A phenylalanine sits amid a largely helical site on this bacterial peroxidase, surrounded by nonpolar side chains and a few glutamates. Facing it is an 88-residue minibinder. Nothing here rests on binding experiments: structures and outcomes alike are computed.

Target: MLKDAASAPLAAPELALIRYSQDLTRDPAGSSGTRVEALRASGFDDAAILAATEITAYFNFVNRIAHGLGVELEGDPS

Starting binder: SLKEEYYEIVKFMSKRALELMEENPSAAPLFYAGIEQQNIFPALARESENYEEVKKLVKELKEAAKNRDYKKMVEISKKLIKVVFGDQ

Co-folded model of the target and the binder:
């Protein structure tokens, strides 16, 4: 009964990366084991998982600095 | 100024992100997603004579992402960083 969740289909690797990054950004204290296993199941090895984590943290880092200091980047698109 | 110091921080972090992508091209979609979400490189280059080239490279990066061509994404990201930060 509960085992069906363990065999759930995996999203395309890019979708798994984006979900990982969004979850880590929104809830850094959340269930890290589950997030890492989802990446592993999508075919990422430990080096790639670490790279994904660092890149996510780097964007969060620069964003927090910009907002914290009130640095406004021009060229806001949309 | 604070903007100039922020520019240097982004430069430093972008070079580290490039190293990570060169070692792990499958992580390149995250770099692209961050750039697109933040519009960071066009915004940094907006006042420079390289602005149009930066916009072109961001479009090329988007196309490589659609094609799942991770090595090409790394190549384009390297060009972006060089054009934006003046590192050849």
């Amino acid at each position: 009964m509960l085992k069906d969740a363990a065999s759930a289909p995996l999203a395309a690797p890019e979708l798994a990366l984006i979900r990982y990054s969004q979850d880590l950004t929104r809830d850094p204290a959340g269930s890290s084991g589950t997030r890492v296993e989802a990446l592993r199941a999508s075919g990422f090895d430990d080096a790639a998982i670490l790279a994904a984590t660092e890149i996510t943290a780097y964007f969060n880092f620069v964003n927090r600095i910009a907002h914290g200091l009130g640095v406004e980047l021009e060229g806001d698109p949309s | 100024s604070l903007k100039e110091e922020y520019y240097e921080i982004v430069k430093f972090m972008s070079k580290r992100a490039l190293e990570l992508m060169e070692e792990n091209p499958s992580a390149a979609p995250l770099f692209y997603a961050g750039i697109e979400q933040q519009n960071i490189f066009p915004a940094l280059a907006r006042e420079s004579e390289n602005y149009e080239e930066v916009k072109k490279l961001v479009k090329e990066l988007k196309e490589a992402a659609k094609n799942r061509d991770y090595k090409k994404m790394v190549e384009i990201s390297k060009k972006l960083i060089k054009v934006v930060f003046g590192d050849q």

Each variant makes swaps in the binder and is compared with the best design so far. Only improvements carry forward.

## Two larger aromatics

What do Y6W and I35Y do to binding?

Result: Predicted binding weakens. Binder Tyr6, on the first helix, lies against target Val62, Ile65, Ala66, Val71 and Leu73, while binder Ile35 only grazes target Phe59. The variant cannot be placed reliably. Tryptophan may be too bulky, but either swap could be responsible.

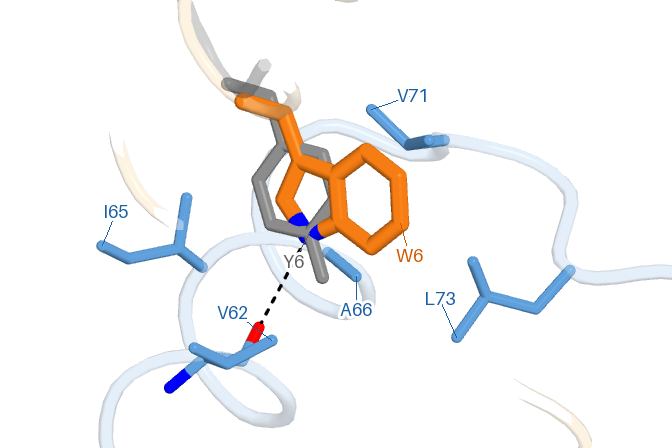
Y6W, old side chain gray and new orange, with target Val62, Ala66 and Leu73 in blue. In every panel, a dashed line is a polar contact in that particular model; the text goes by what most predictions agree on, which may be fewer bonds.

## Trimming position 2

Weaker or stronger: the binder with L2A?

Result: Neither; the prediction is about the same. Alanine gives up leucine's packing against target Leu69, and binder Tyr6 loses its hydrogen bond to the backbone of target Val62. Both contacts look dispensable, though the design keeps Leu2.

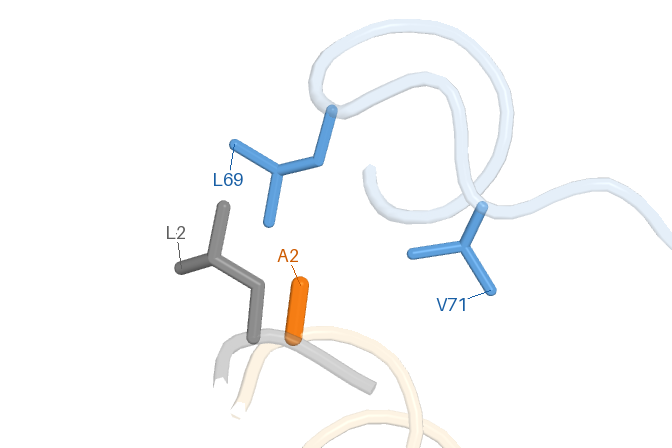
L2A beside target Leu69 and Val71.

## The first and third helices

Which way, if any, do K3Y, Y6Q, M13H and R46K move binding?

Result: Downward, in the prediction. Binder Met13 normally meets target Tyr58, Phe61 and Val62. No dependable pose emerges, so we can only infer that polar replacements for binder Tyr6 and Met13 suit this greasy stretch poorly.

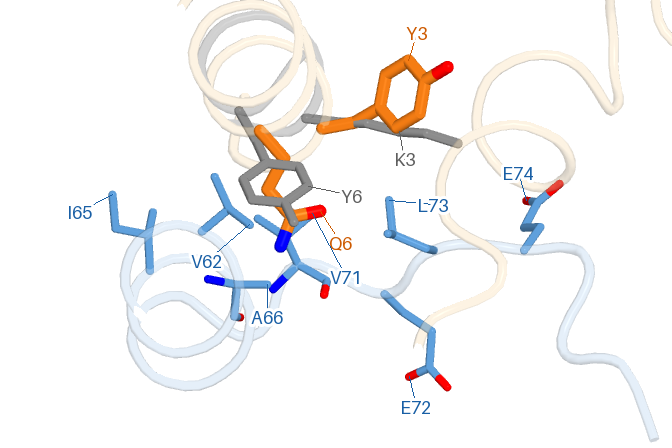
Y6Q and K3Y laid onto the earlier design's pose, near target Val62, Val71 and Glu74.

## Trading rings

How does binding respond to K3Q, Y6H, L30Y and F31L?

Result: It is predicted to become far weaker. On the binder's second helix, Leu30 contacts target Leu17, Ile18 and Ala52, and binder Phe31 contacts target Phe59. With both replaced alongside Tyr6, and the resulting pose uncertain, no single swap takes the blame.

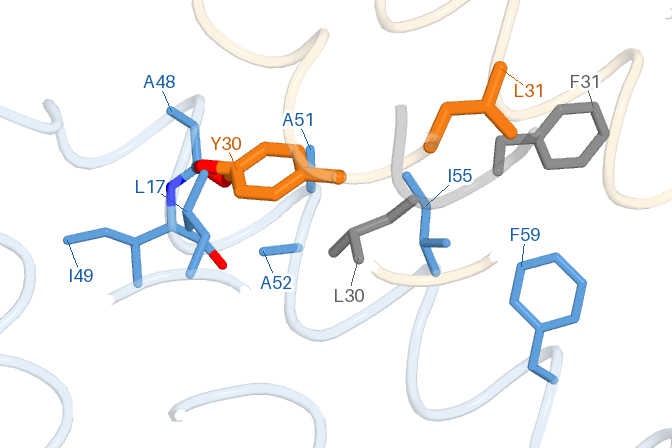
L30Y and F31L near target Leu17, Ala52 and Phe59.

## The second helix and a loop

Is the binder weaker or stronger with A27N, A33G, I35M and R68D?

Result: Weaker, as modelled. Binder Arg68 forms a salt bridge with target Glu14, which aspartate might repel. Glycine could also loosen the helix, but there is no trustworthy pose to check either idea against.

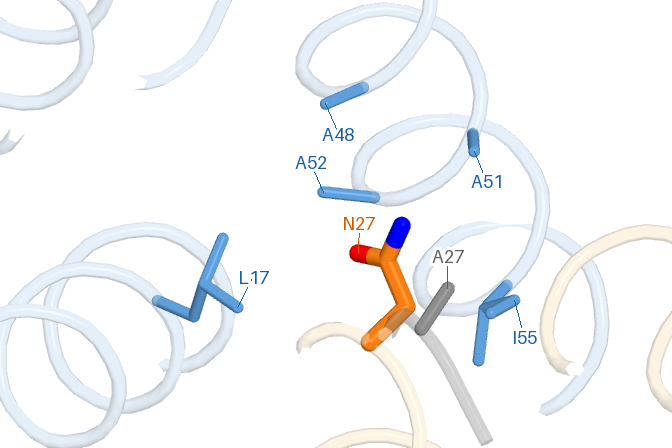
A27N near target Leu17, Ala52 and Ile55.

## Changes across three helices

In what direction do Y6N, V10R, L30N and L44A take binding?

Result: Sharply downward in the prediction, with no settled pose. Binder Tyr6, Val10 and Leu30 all rest on nonpolar target surface. Their polar replacements would probably shed water there and get little in return.

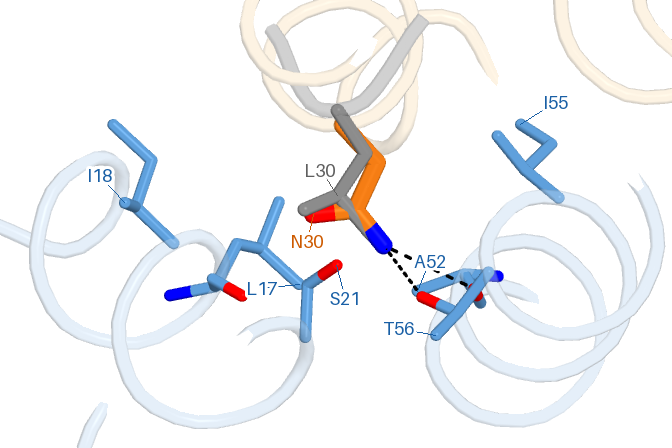
L30N among target Leu17, Ile18 and Ala52.

## A pair of glutamates

What consequence do L30E and I35E have?

Result: Computed binding becomes far weaker, and the binder's placement is unclear. A likely cause is charge where binder Leu30 meets target Leu17 and Ala52, though the glutamate near target Phe59 may contribute.

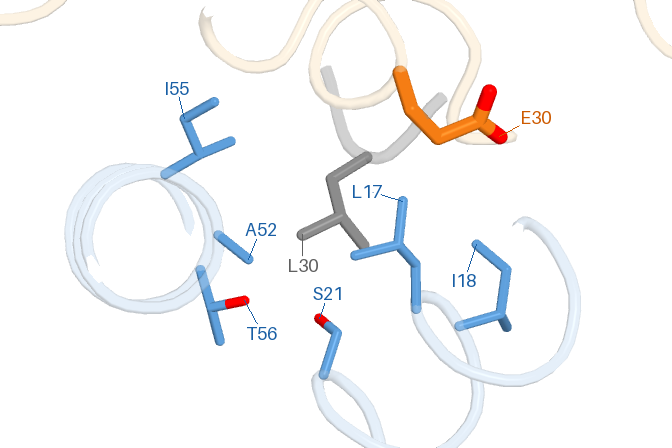
L30E laid onto the earlier design's pose, near target Leu17, Ile18 and Ala52.

## Positions 16 and 34

Weaker or stronger: the binder with R16A and G34I?

Result: Stronger, by prediction, and both swaps carry forward. Binder Ala16 loses arginine's salt bridge to target Glu54 but still touches target Tyr58. Binder Ile34 packs against target Phe59, which glycine hardly reaches. That added nonpolar contact plausibly helps, although neither swap is tested alone.

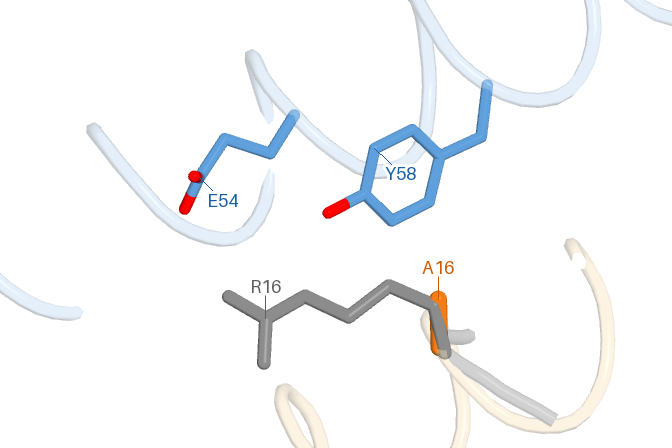
R16A beside target Glu54 and Tyr58.

## Leucine in a loop

Which way, if any, does N24L move binding?

Result: Far downward, as computed. Binder Asn24 lies against target Ala47, Ala48 and Ala51, whereas leucine keeps only Ala47. The contacts hardly explain so large a drop; perhaps asparagine supports the loop's shape.

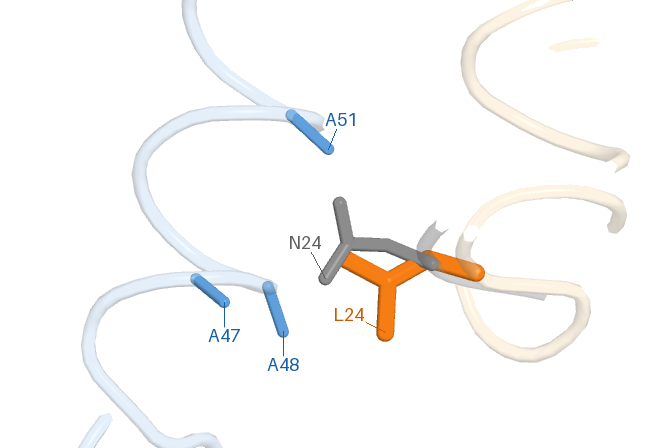
N24L beside target Ala47, Ala48 and Ala51.

## Around the first turn

What do M13V, N24A, P25E and F31R do to binding?

Result: Predicted binding becomes much weaker, with no reliable pose. Valine has less reach than methionine toward target Tyr58 and Phe61, arginine brings charge near target Phe59, and the binder's loop loses Asn24. Any of these could matter.

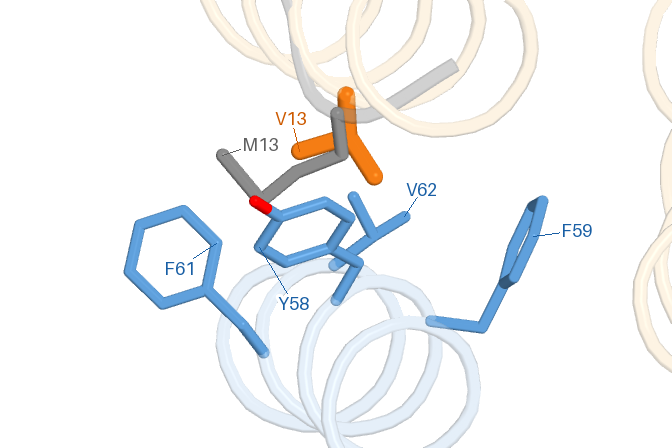
M13V near target Tyr58, Phe61 and Val62.

## Leucine at position 27

Does A27L make binding weaker or stronger?

Result: Stronger in the model, so the swap stays. Alanine only brushes target Leu17, Ala52 and Ile55; leucine packs against them, apparently filling spare nonpolar space. Binder Gln38 also gains a hydrogen bond to target Asn63. Binder Asn24 loses its packing, suggesting that its value lies elsewhere.

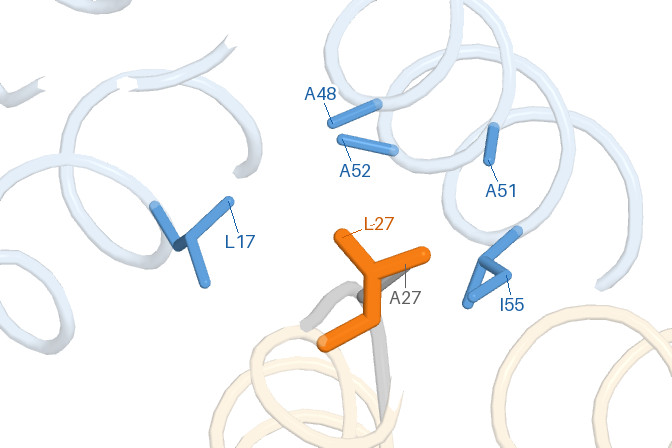
A27L among target Leu17, Ala52 and Ile55.

## Methionines and a leucine

Where do L2M, N24M, F31L and A33M send binding?

Result: Steeply downward, in the prediction. Binder Met24 and Met33 touch more of the target than their predecessors, but binder Leu31 scarcely reaches target Phe59. Losing ring-to-ring packing may contribute, and extra contacts evidently do not guarantee a better fit.

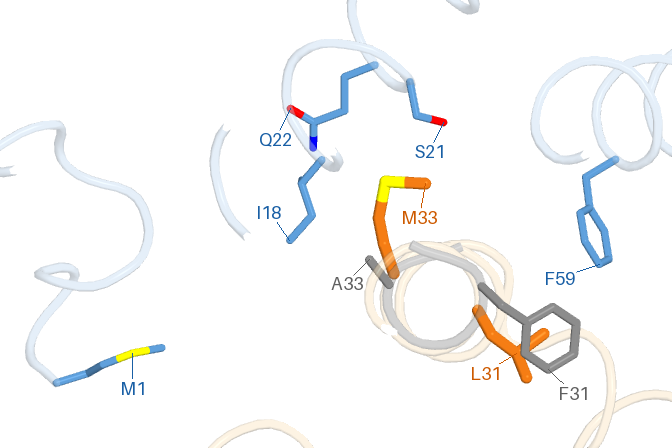
A33M and F31L near target Ile18, Gln22 and Phe59.

## Positions 38 and 68

How do Q38A and R68K affect binding?

Result: Modelled binding weakens. Alanine cannot make glutamine's hydrogen bond to target Asn63, and lysine, although still positive, loses arginine's salt bridge to target Glu14. Either loss could account for the drop.

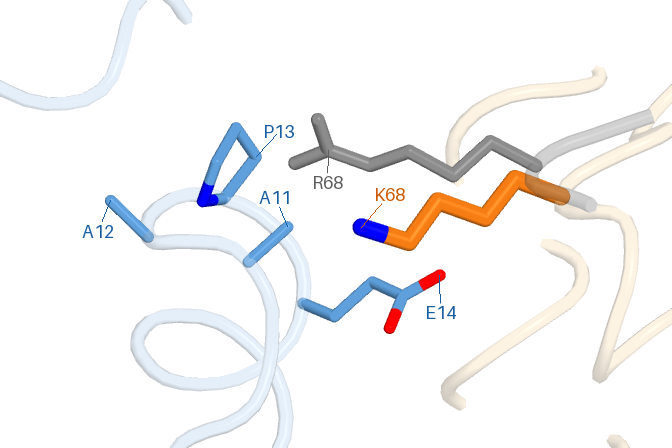
R68K beside target Pro13 and Glu14.

## Along the first two helices

Weaker or stronger: the binder with L2T, A16G, L20R and F31L?

Result: Weaker, as predicted. Binder Arg20 gains a salt bridge to target Glu54, but both it and Gly16 give up packing against target Tyr58. Binder Leu27 and Leu30 lose contacts too. The new charge pair seems not to repay those losses.

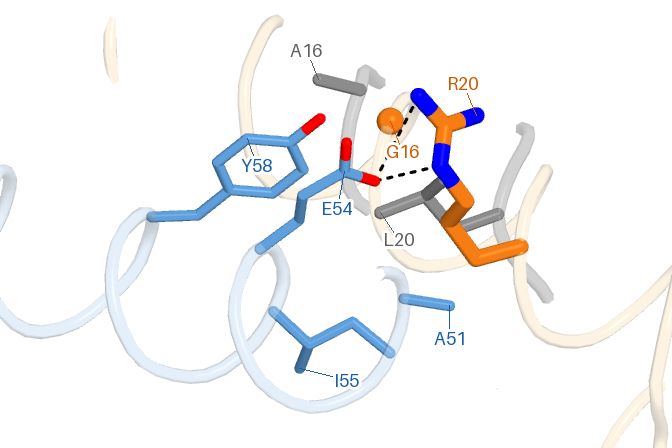
L20R and A16G near target Glu54, Ile55 and Tyr58.

## Leucine at position 33

In what direction, if any, does A33L move binding?

Result: Downward, by computation. Leucine keeps alanine's contact with target Ile18 and adds the target's Met1 and Leu2. The contacts do not explain the decline, though the target's chain end may be a poor surface to lean on.

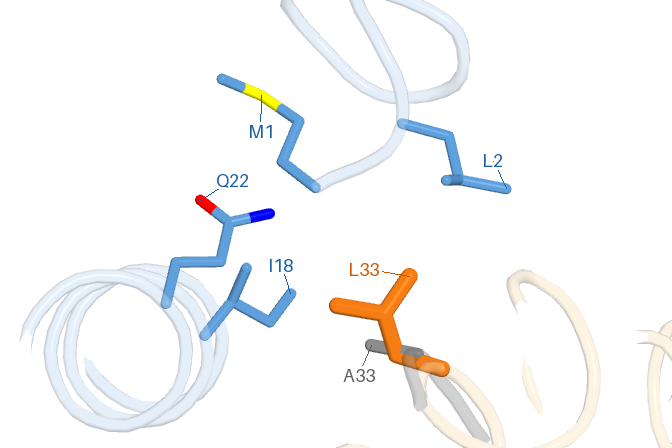
A33L near target Met1, Leu2 and Ile18.

## A ring and positive charges

What happens to binding with Y7R, M13Y, Q37K and Q38R?

Result: Predicted binding strengthens, and all four swaps are kept. Binder Tyr13 meets target Tyr58, Phe61 and Val62, as methionine does, but offers a ring to those aromatic neighbors. Binder Arg7 makes no steady contact, Lys37 only skims the target, and Arg38 loses the hydrogen bond to target Asn63. The ring is a plausible cause, but so is the added charge.

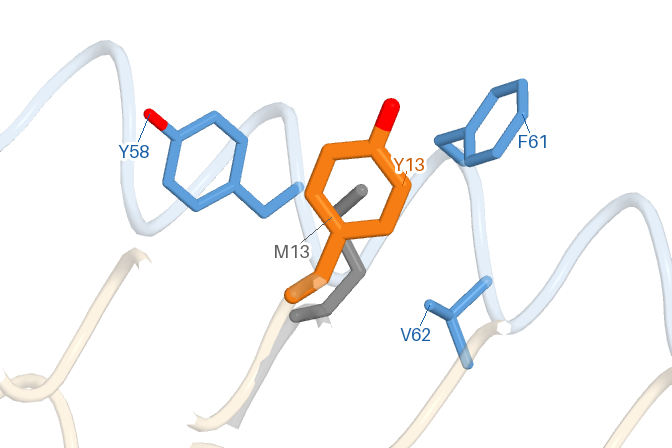
M13Y against target Tyr58, Phe61 and Val62.

## Two hydroxyls

Is the binder weaker or stronger with L30Y and R38T?

Result: Far weaker in the model. Binder Tyr30 hydrogen-bonds to target Ser21 and Thr56 but loses leucine's contact with target Ala52, while binder Thr38 makes no steady contact. Farther off, binder Lys3 loses its salt bridge to target Glu74, and binder Tyr70 lets go of target Glu14. The larger ring may shift the whole binder.

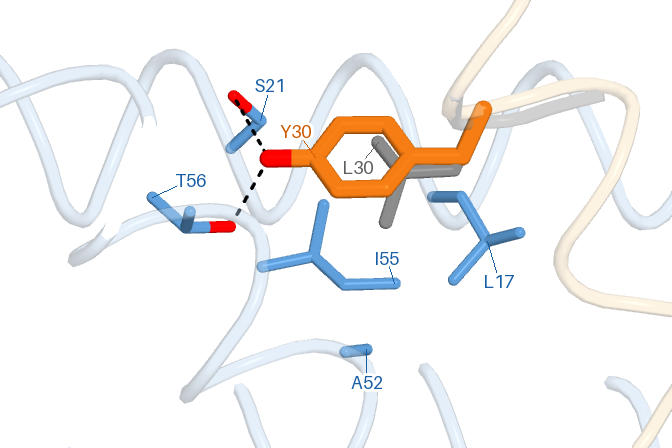
L30Y among target Leu17, Ser21 and Thr56.

## What this target wants

The best design carries Y7R, M13Y, R16A, A27L, G34I, Q37K and Q38R, and is predicted to bind far better than the start.

Final binder: SLKEEYREIVKFYSKAALELMEENPSLAPLFYAIIEKRNIFPALARESENYEEVKKLVKELKEAAKNRDYKKMVEISKKLIKVVFGDQ

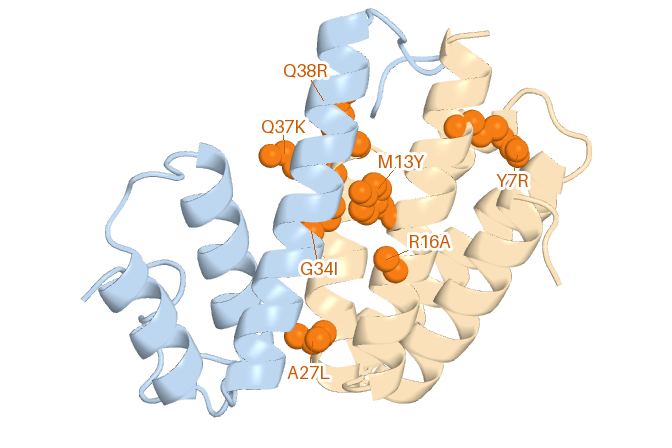
The final complex, target pale blue and binder pale orange, with side chains that differ from the start as orange spheres.

The predictions favor a well-fitted nonpolar face. On the binder's first helix, Tyr6 and Tyr13 lay rings around target Val62, and Leu20 covers target Ile55 and Tyr58. On the second, Leu27 and Leu30 share target Leu17, Ala52 and Ile55, while binder Phe31 and Ile34 meet target Phe59. Only A27L shows its benefit in isolation.

At the rim, the favored design pairs binder Arg68 and Tyr70 with target Glu14, and binder Lys3 with target Glu74. It keeps asparagine at binder position 24 and alanine at 33, where leucine alone lowers predicted binding in each case.

The predictions also discourage replacing binder Tyr6 or Phe31, or making Leu30 polar, charged or aromatic, though that evidence comes from combined swaps. They give little reason to trade existing packing for a new hydrogen bond or salt bridge.